# Tuning a helical minibinder against a winged helix-turn-helix regulator

The target is a winged helix-turn-helix transcriptional regulator from the Terrabacteria group: MKPEDQLSSIFAALADPIRREILVRLSRGPASVGEVAAPFEVSAPAISQHLKVLERAGLVTRTVQAQWRTLSLRPEPLDEAAAWVEQQRREWNLRLDSLAEHLERMQQRDPRQGRKDRQHRQHPQHLRKPQKPRNPQNSQNSTGNSGRGHPEEEETER

The starting design is a 66-residue minibinder: MSEAEAAAAMRKIEKMFEQMEEKLDRILEMIEEGGDDEEVIQEAKKLYAESDEYFDFVERLLKLAQ

Backbone model:
């Protein structure tokens, strides 16, 4: 059983806006094909094709009862896919948290005494000033660093 | 709906996440090599925004049926 094959099928089914709206309609309750098709200005074969994709992905089931063809949403594959995506997001956020710790260490080493002269070969002619005061206005003239004051000005500089 | 269209949609989602992973790796390399702090921070901000966009897109697709 391959979760990746199921996810691929689900995401492919959801890639089309019409199919997403069909699922929204079925989330409100079962419906006939005609009811599902009514809000769209597409042909009956086009709707039938969309429904086949949704059925193949396991998101819609069809029941025939006394000549009525009723479509119902099966939410279980979507719930499983959502749980998988949430887990992926949580794992990714742990990696971003590690990056955030590295960035914080970089900011704490700003106070370098003398900058390293990386082999020099460089072009020092545009020596920017060490720090614009960023006239902050606002808020004030922060003294340079605004870790938390209100020198939150976004327009600074420049 | 053809299988080619389905494969293309999933491949786009996979490619978006792969690009995010590559950017993270590049940012971490820049940090290890002593890269320019301002550039590292700007690339990280882009990665955070791209990450939010990716997960918002994927989660929104899945929640339309609930």
């Amino acid at each position: 059983m391959k979760p990746e094959d199921q996810l691929s099928s689900i995401f492919a089914a959801l890639a089309d806006p019409i199919r997403r709206e069909i699922l929204v309609r079925l989330s409100r309750g079962p419906a006939s094909v005609g009811e599902v098709a009514a809000p769209f200005e597409v042909s009956a074969p086009a709707i039938s094709q969309h429904l086949k994709v949704l059925e193949r992905a396991g998101l819609v089931t069809r029941t025939v009862q006394a000549q009525w063809r009723t479509l119902s949403l099966r939410p279980e594959p979507l719930d499983e896919a959502a749980a998988w995506v949430e887990q992926q997001r949580r794992e990714w956020n742990l990696r971003l948290d590690s990056l955030a710790e590295h960035l914080e260490r970089m900011q704490q080493r700003d106070p370098r005494q003398g900058r390293k002269d990386r082999q020099h070969r460089q072009h020092p002619q545009h020596l920017r000033k060490p720090q614009k005061p960023r006239n902050p206005q606002n808020s004030q003239n922060s003294t340079g660093n605004s870790g938390r004051g209100h020198p939150e000005e976004e327009e600074t500089e420049r | 709906m053809s299988e080619a269209e389905a494969a293309a949609a999933m491949r786009k989602i996979e490619k978006m996440f792969e690009q995010m992973e590559e950017k993270l790796d590049r940012i971490l390399e820049m940090i290890e090599e002593g890269g320019d702090d301002e550039e590292v921070i700007q690339e990280a901000k882009k990665l955070y925004a791209e990450s939010d966009e990716y997960f918002d897109f994927v989660e929104r697709l899945l929640k339309l049926a609930q």

The site is mostly helical. The binder's second and third helices lie along target Val85, Trp92, Leu96 and Leu99, with target Arg89 and Arg95 offering charged partners. Target Phe11, Leu78, Ala81 and Ala82 form an adjoining hydrophobic patch.

All structures and binding effects here are predictions from a model, not laboratory measurements. Each candidate is compared with the reference, the best design so far. Residues belong to the binder unless marked as the target's.

## 1. What does Leu24 to Thr do?

Predicted binding is sharply reduced. Leu24, in the second helix, rests against target Trp92, Arg95 and Leu99, and with threonine the model cannot place the binder reliably. A shorter, more polar side chain probably covers this surface poorly, and threonine also favors helices less.

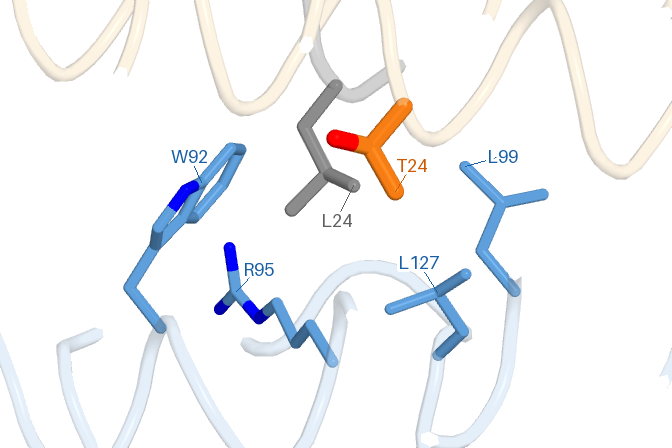
Leu24 to Thr near target Trp92, Arg95 and Leu99, with the old side chain gray, the new one orange and target residues blue. Each close-up shows one of several predicted models, with close polar atoms joined by dashes; the description keeps to bonds found in a majority of the models.

## 2. Does Asp25 to Ser matter?

Predicted binding is essentially unchanged. Although next to Leu24, neither aspartate nor serine keeps a contact with the target, so the negative charge seems dispensable.

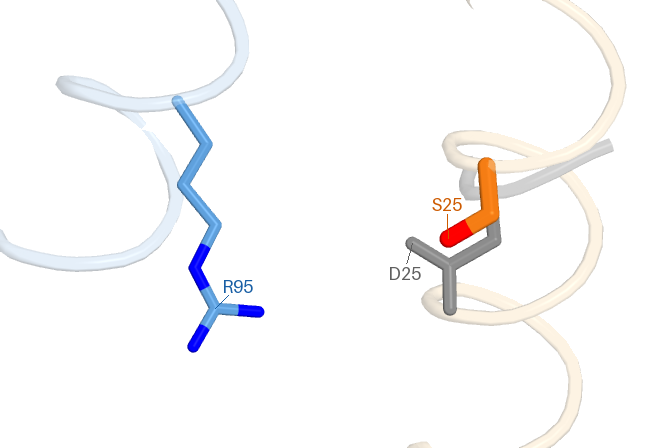
Asp25 to Ser, shown with target Arg95.

## 3. What about Asp25 to Asn?

This candidate is about as likely to bind as the reference, by the model. Asparagine also finds no lasting partner. The binder shifts, bringing Ile31 against target Leu103 but breaking the salt bridge from Asp37 to target Arg109.

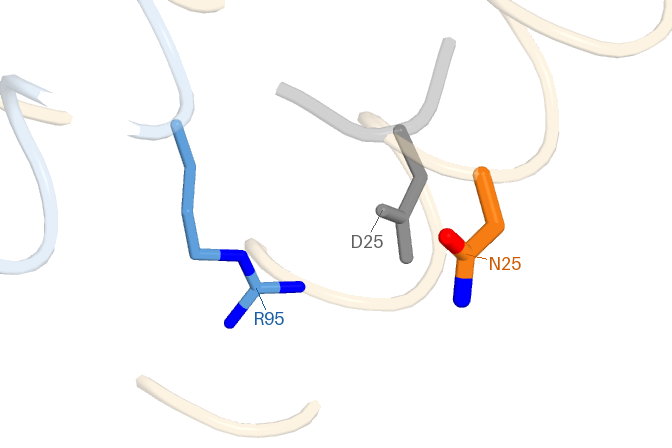
Asp25 to Asn, shown with target Arg95.

## 4. How does Tyr48 to Ala fare?

Predicted binding holds steady. Tyr48, in the third helix, leans on target Leu96 and hydrogen-bonds to its backbone, whereas alanine only grazes it. New contacts in a shifted pose, including a salt bridge from Asp25 to target Arg128, may compensate.

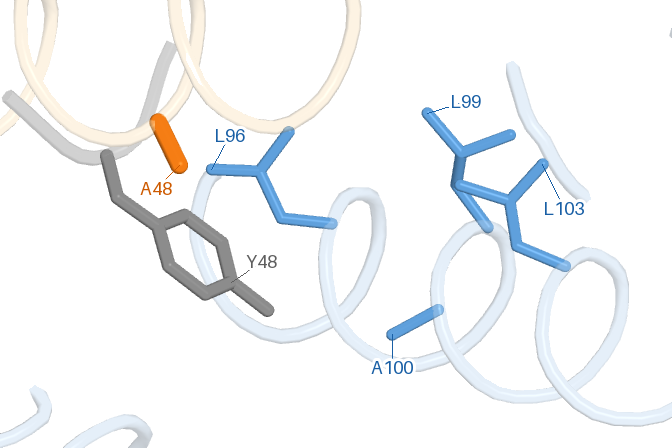
Tyr48 to Ala beside target Leu96, Leu99 and Leu103.

## 5. What follows from Phe55 to Trp?

The candidate is expected to bind about equally well. Both rings reach from the third helix to target Val85, Gln88, Arg89 and Trp92. The larger one finds no new partner, and a few contacts elsewhere slip away.

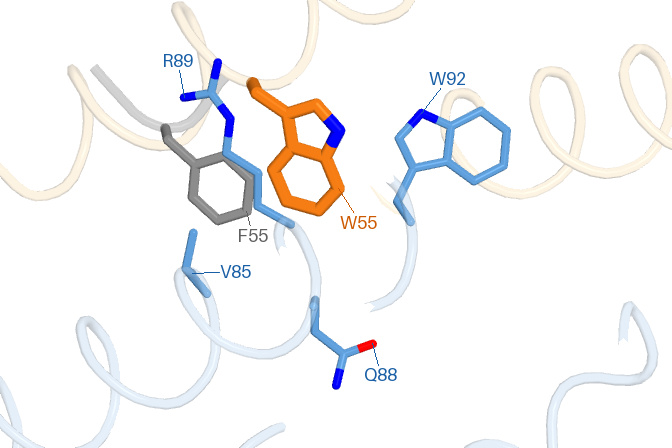
Phe55 to Trp among target Val85, Gln88, Arg89 and Trp92.

## 6. What does Leu47 to Arg change?

The design becomes far less likely to bind, by the model, and has no dependable pose. Leu47 sits in the third helix against target Trp92 and Leu96. Arginine probably brings a charge into this hydrophobic contact with nothing to balance it.

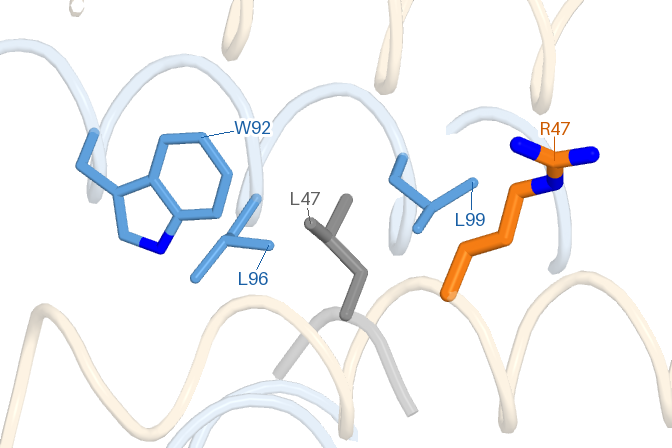
Leu47 to Arg near target Trp92, Leu96 and Leu99.

## 7. How does Glu59 to Leu compare?

Predicted binding is improved. Glu59, in the third helix, forms a salt bridge with target Arg89. Leucine instead lies against target Ala82, Val85 and Glu86, and in the shifted pose Lys63 pairs with target Glu86. Covering this partly nonpolar surface appears to be worth more than the old charge pair. This candidate becomes the reference.

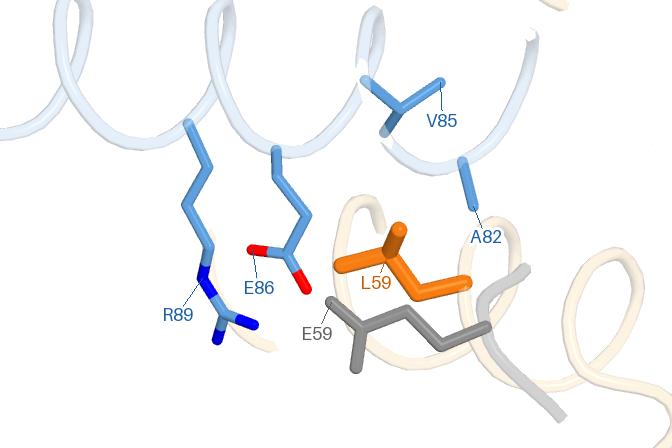
Glu59 to Leu with target Ala82, Val85, Glu86 and Arg89.

## 8. What do Glu21 to Gly, Leu24 to Met, Leu28 to Glu and Ser51 to Leu do together?

The result is expected to be a much weaker binder. Glycine gives up Glu21's salt bridge to target Arg95, although Glu28 makes a replacement. Met24 keeps leucine's partners, while Leu51 still touches target Trp92 but loses serine's hydrogen bond to it. That loss, or glycine loosening the second helix, could be responsible, but the effects cannot be separated.

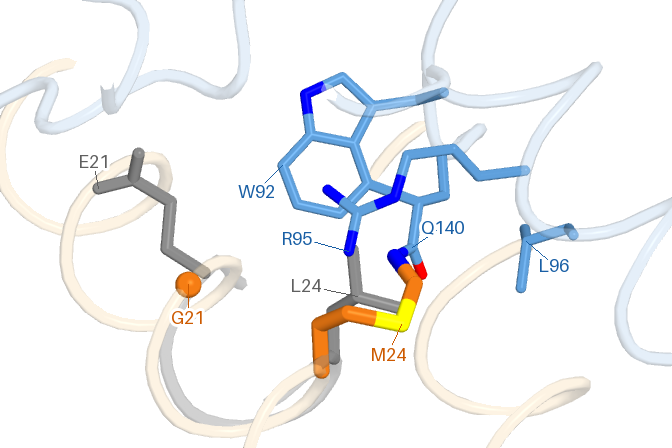
Leu24 to Met and Glu21 to Gly near target Trp92 and Arg95, with the old binder overlaid on the new pose.

## 9. What about Met10 to Phe, Leu24 to Trp, Ile31 to Leu and Leu64 to His?

Predicted binding is reduced. Trp24 extends to target Leu96 and Leu99, but Phe10 loses methionine's contacts with target Leu7 and Phe11. Leu31 only brushes the target, and His64 gives up leucine's hold on target Leu23 and Leu78. Together, these packing losses may outweigh the larger ring's reach.

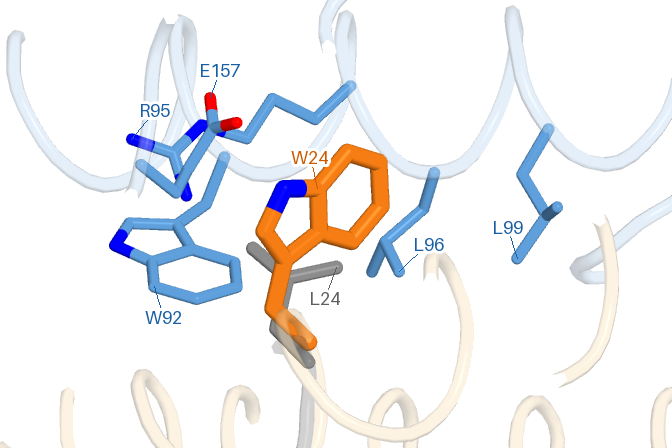
Leu24 to Trp near target Trp92, Arg95, Leu96 and Leu99, with the old binder overlaid on the new pose.

## 10. Does Leu62 to Val make a difference?

This candidate is expected to be a stronger binder. Near the end of the third helix, valine keeps target Phe11, Ala81 and Ala82 as partners and loses target Val85. Elsewhere, Ala9 meets target Phe11 and Leu24 meets target Leu96. A compact side chain may settle more easily here, though the contacts do not clearly explain the gain. Val62 joins Leu59 in the reference.

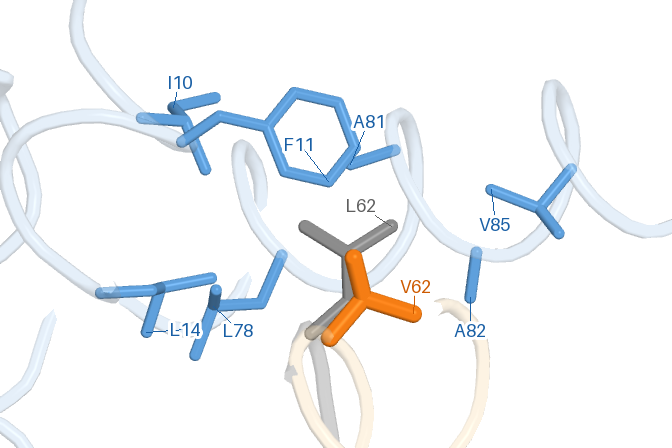
Leu62 to Val among target Phe11, Ala81, Ala82 and Val85.

## 11. What comes of Ile41 to Leu?

Predicted binding stays about the same. Ile41, in the third helix, rests on target Met106, while leucine only skims that residue and target Leu103. Close packing here seems to matter little.

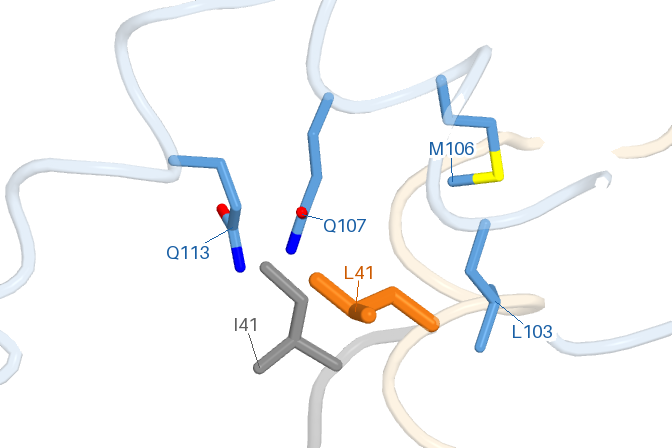
Ile41 to Leu near target Leu103, Met106 and Gln107.

## 12. How do Ala8 to Ile, Ala9 to Ser, Gln19 to Ile and Lys63 to Arg fare?

The combination is more likely to bind, by the model. Ile8, in a loop, reaches target Phe11, Leu14 and Ala15, where alanine has no stable contact. Arg63 preserves the salt bridge to target Glu86 and adds contact with target Ala82. Ser9 loses most of alanine's packing, and position 19 stays out of the interface.

Extra hydrophobic coverage is a plausible cause, but no single mutation can be credited. All four pass into the reference.

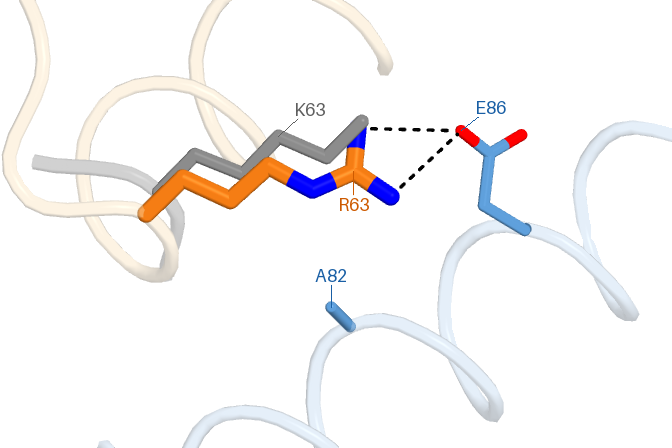
Lys63 to Arg beside target Ala82 and Glu86.

## 13. What does Ala49 to Gly do?

Predicted binding is effectively unchanged. Neither residue engages the target consistently, and the third helix apparently tolerates glycine's flexibility here.

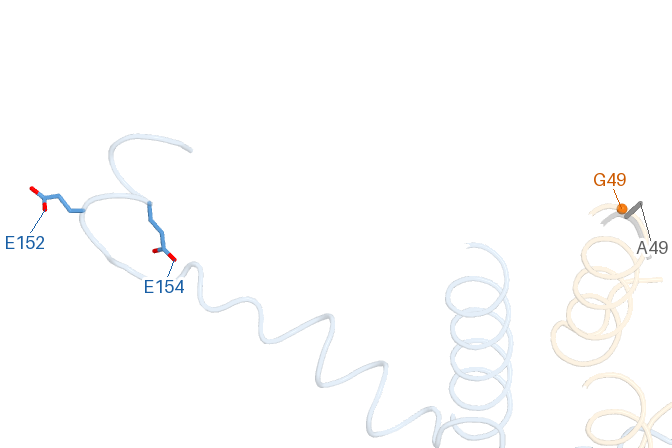
Ala49 to Gly, shown with target Glu152 and Glu154.

## 14. Does Glu39 to Asp matter?

The model expects similar binding. The mutation shortens a third-helix side chain and keeps its charge, and neither version has a regular partner on the target.

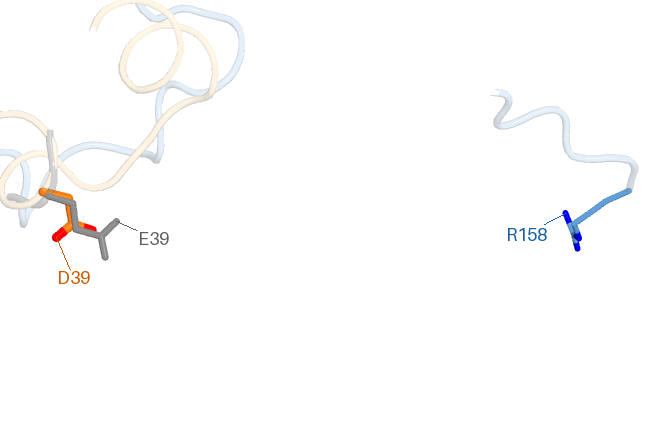
Glu39 to Asp, shown with target Arg158.

## 15. What happens with Tyr48 to Phe, Ala49 to Lys, Leu61 to Val and Val62 to Leu?

Predicted binding is level with the reference. Phe48 keeps target Leu96 and trades target Asn93 for target Leu99, Ala100 and Leu103. Val61 touches target Leu14 in place of target Arg20, Leu62 loses target Leu78, and Lys49 has no partner. Broader packing at position 48 may offset undoing the earlier gain at 62. The reference keeps Val62.

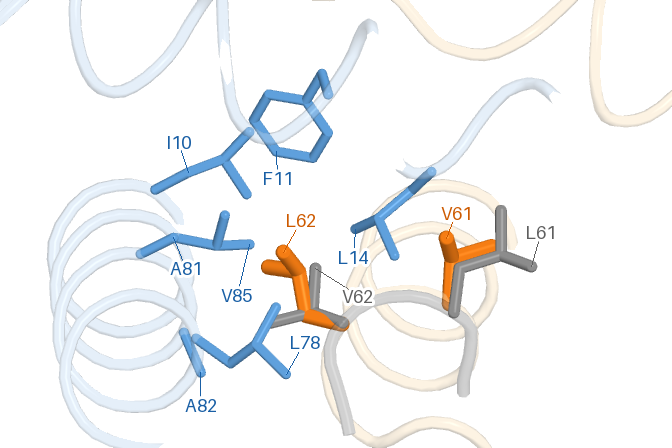
Val62 to Leu and Leu61 to Val near target Phe11, Leu14, Leu78 and Ala82.

## 16. How do Asp25 to Glu, Ile31 to Val, Lys45 to Ala and Arg63 to Tyr compare?

The candidate is about as likely to bind, by the model. Val31 meets target His102, Leu103 and Met106, whereas isoleucine hardly reaches the target. Tyr63 replaces the salt bridge to target Glu86 with a hydrogen bond, and Glu25 and Ala45 make no lasting contact. Gains and losses may cancel.

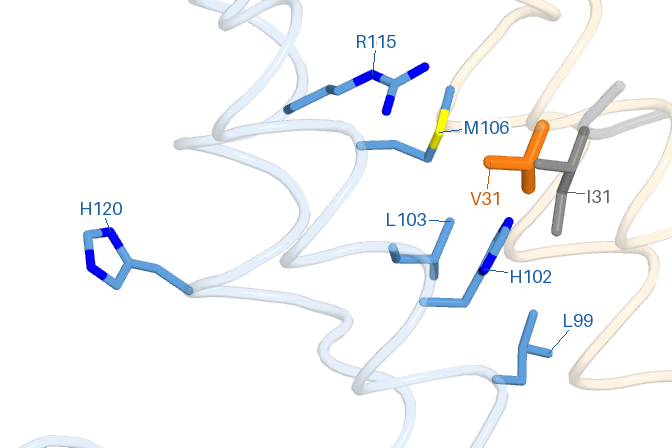
Ile31 to Val near target Leu99, His102, Leu103 and Met106.

## 17. What do Ala6 to Tyr, Ser9 to Trp, Leu59 to His and Val62 to Met change?

Predicted binding is greatly reduced, and the model finds no convincing arrangement. The mutations put large rings at two positions that only graze the target. They also replace Leu59 and Val62, which together cover target Phe11, Ala82 and Val85. Crowding and histidine's polarity are possible causes, but neither can be singled out.

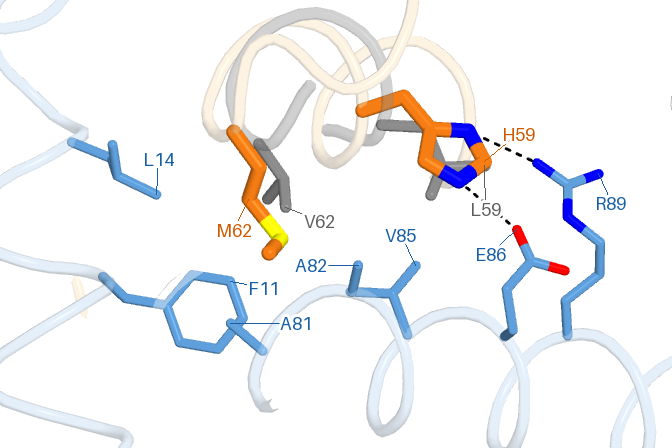
Val62 to Met and Leu59 to His near target Phe11, Ala82, Val85 and Glu86.

## What does this target want from a binder?

The best design is candidate 12, which is expected to be a much stronger binder than the start. It carries Ala8 to Ile, Ala9 to Ser, Gln19 to Ile, Glu59 to Leu, Leu62 to Val and Lys63 to Arg.

Its sequence is: MSEAEAAISMRKIEKMFEIMEEKLDRILEMIEEGGDDEEVIQEAKKLYAESDEYFDFVLRLVRLAQ

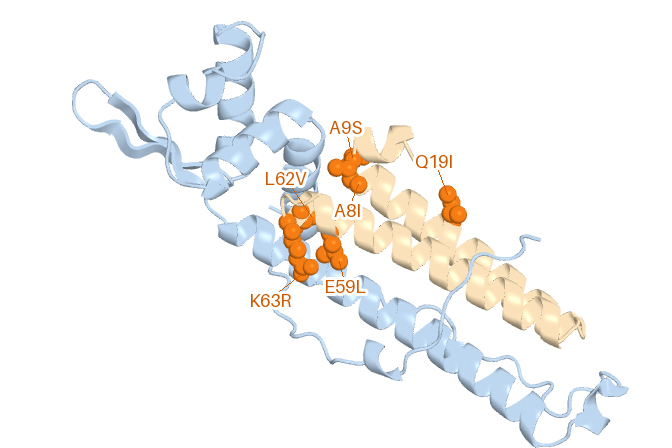
The final complex, with the target pale blue, the binder pale orange and side chains that differ from the start as orange spheres.

The predictions favor a hydrophobic surround for target Trp92, built from Met20, Leu24, Leu47 and an aromatic ring at 55, with Ser51 supplying a hydrogen bond. Over target Phe11, Ala82 and Val85, they favor leucine at 59 and compact valine at 62, each supported by a single mutation. Nonpolar Ile8 and Met10 extend that coverage, on less direct evidence.

The best model also pairs Glu21 with target Arg95, Asp52 and Asp56 with target Arg89, and Arg63 with target Glu86. Positions 25, 39, 41, 48 and 49 tolerate the substitutions tried.

The predictions argue most clearly against a small polar residue at 24 or a positive charge at 47. More tentatively, they discourage combining glycine at 21 with the loss of Ser51's hydrogen bond, or adding bulky rings at 6 and 9 while replacing Leu59 and Val62.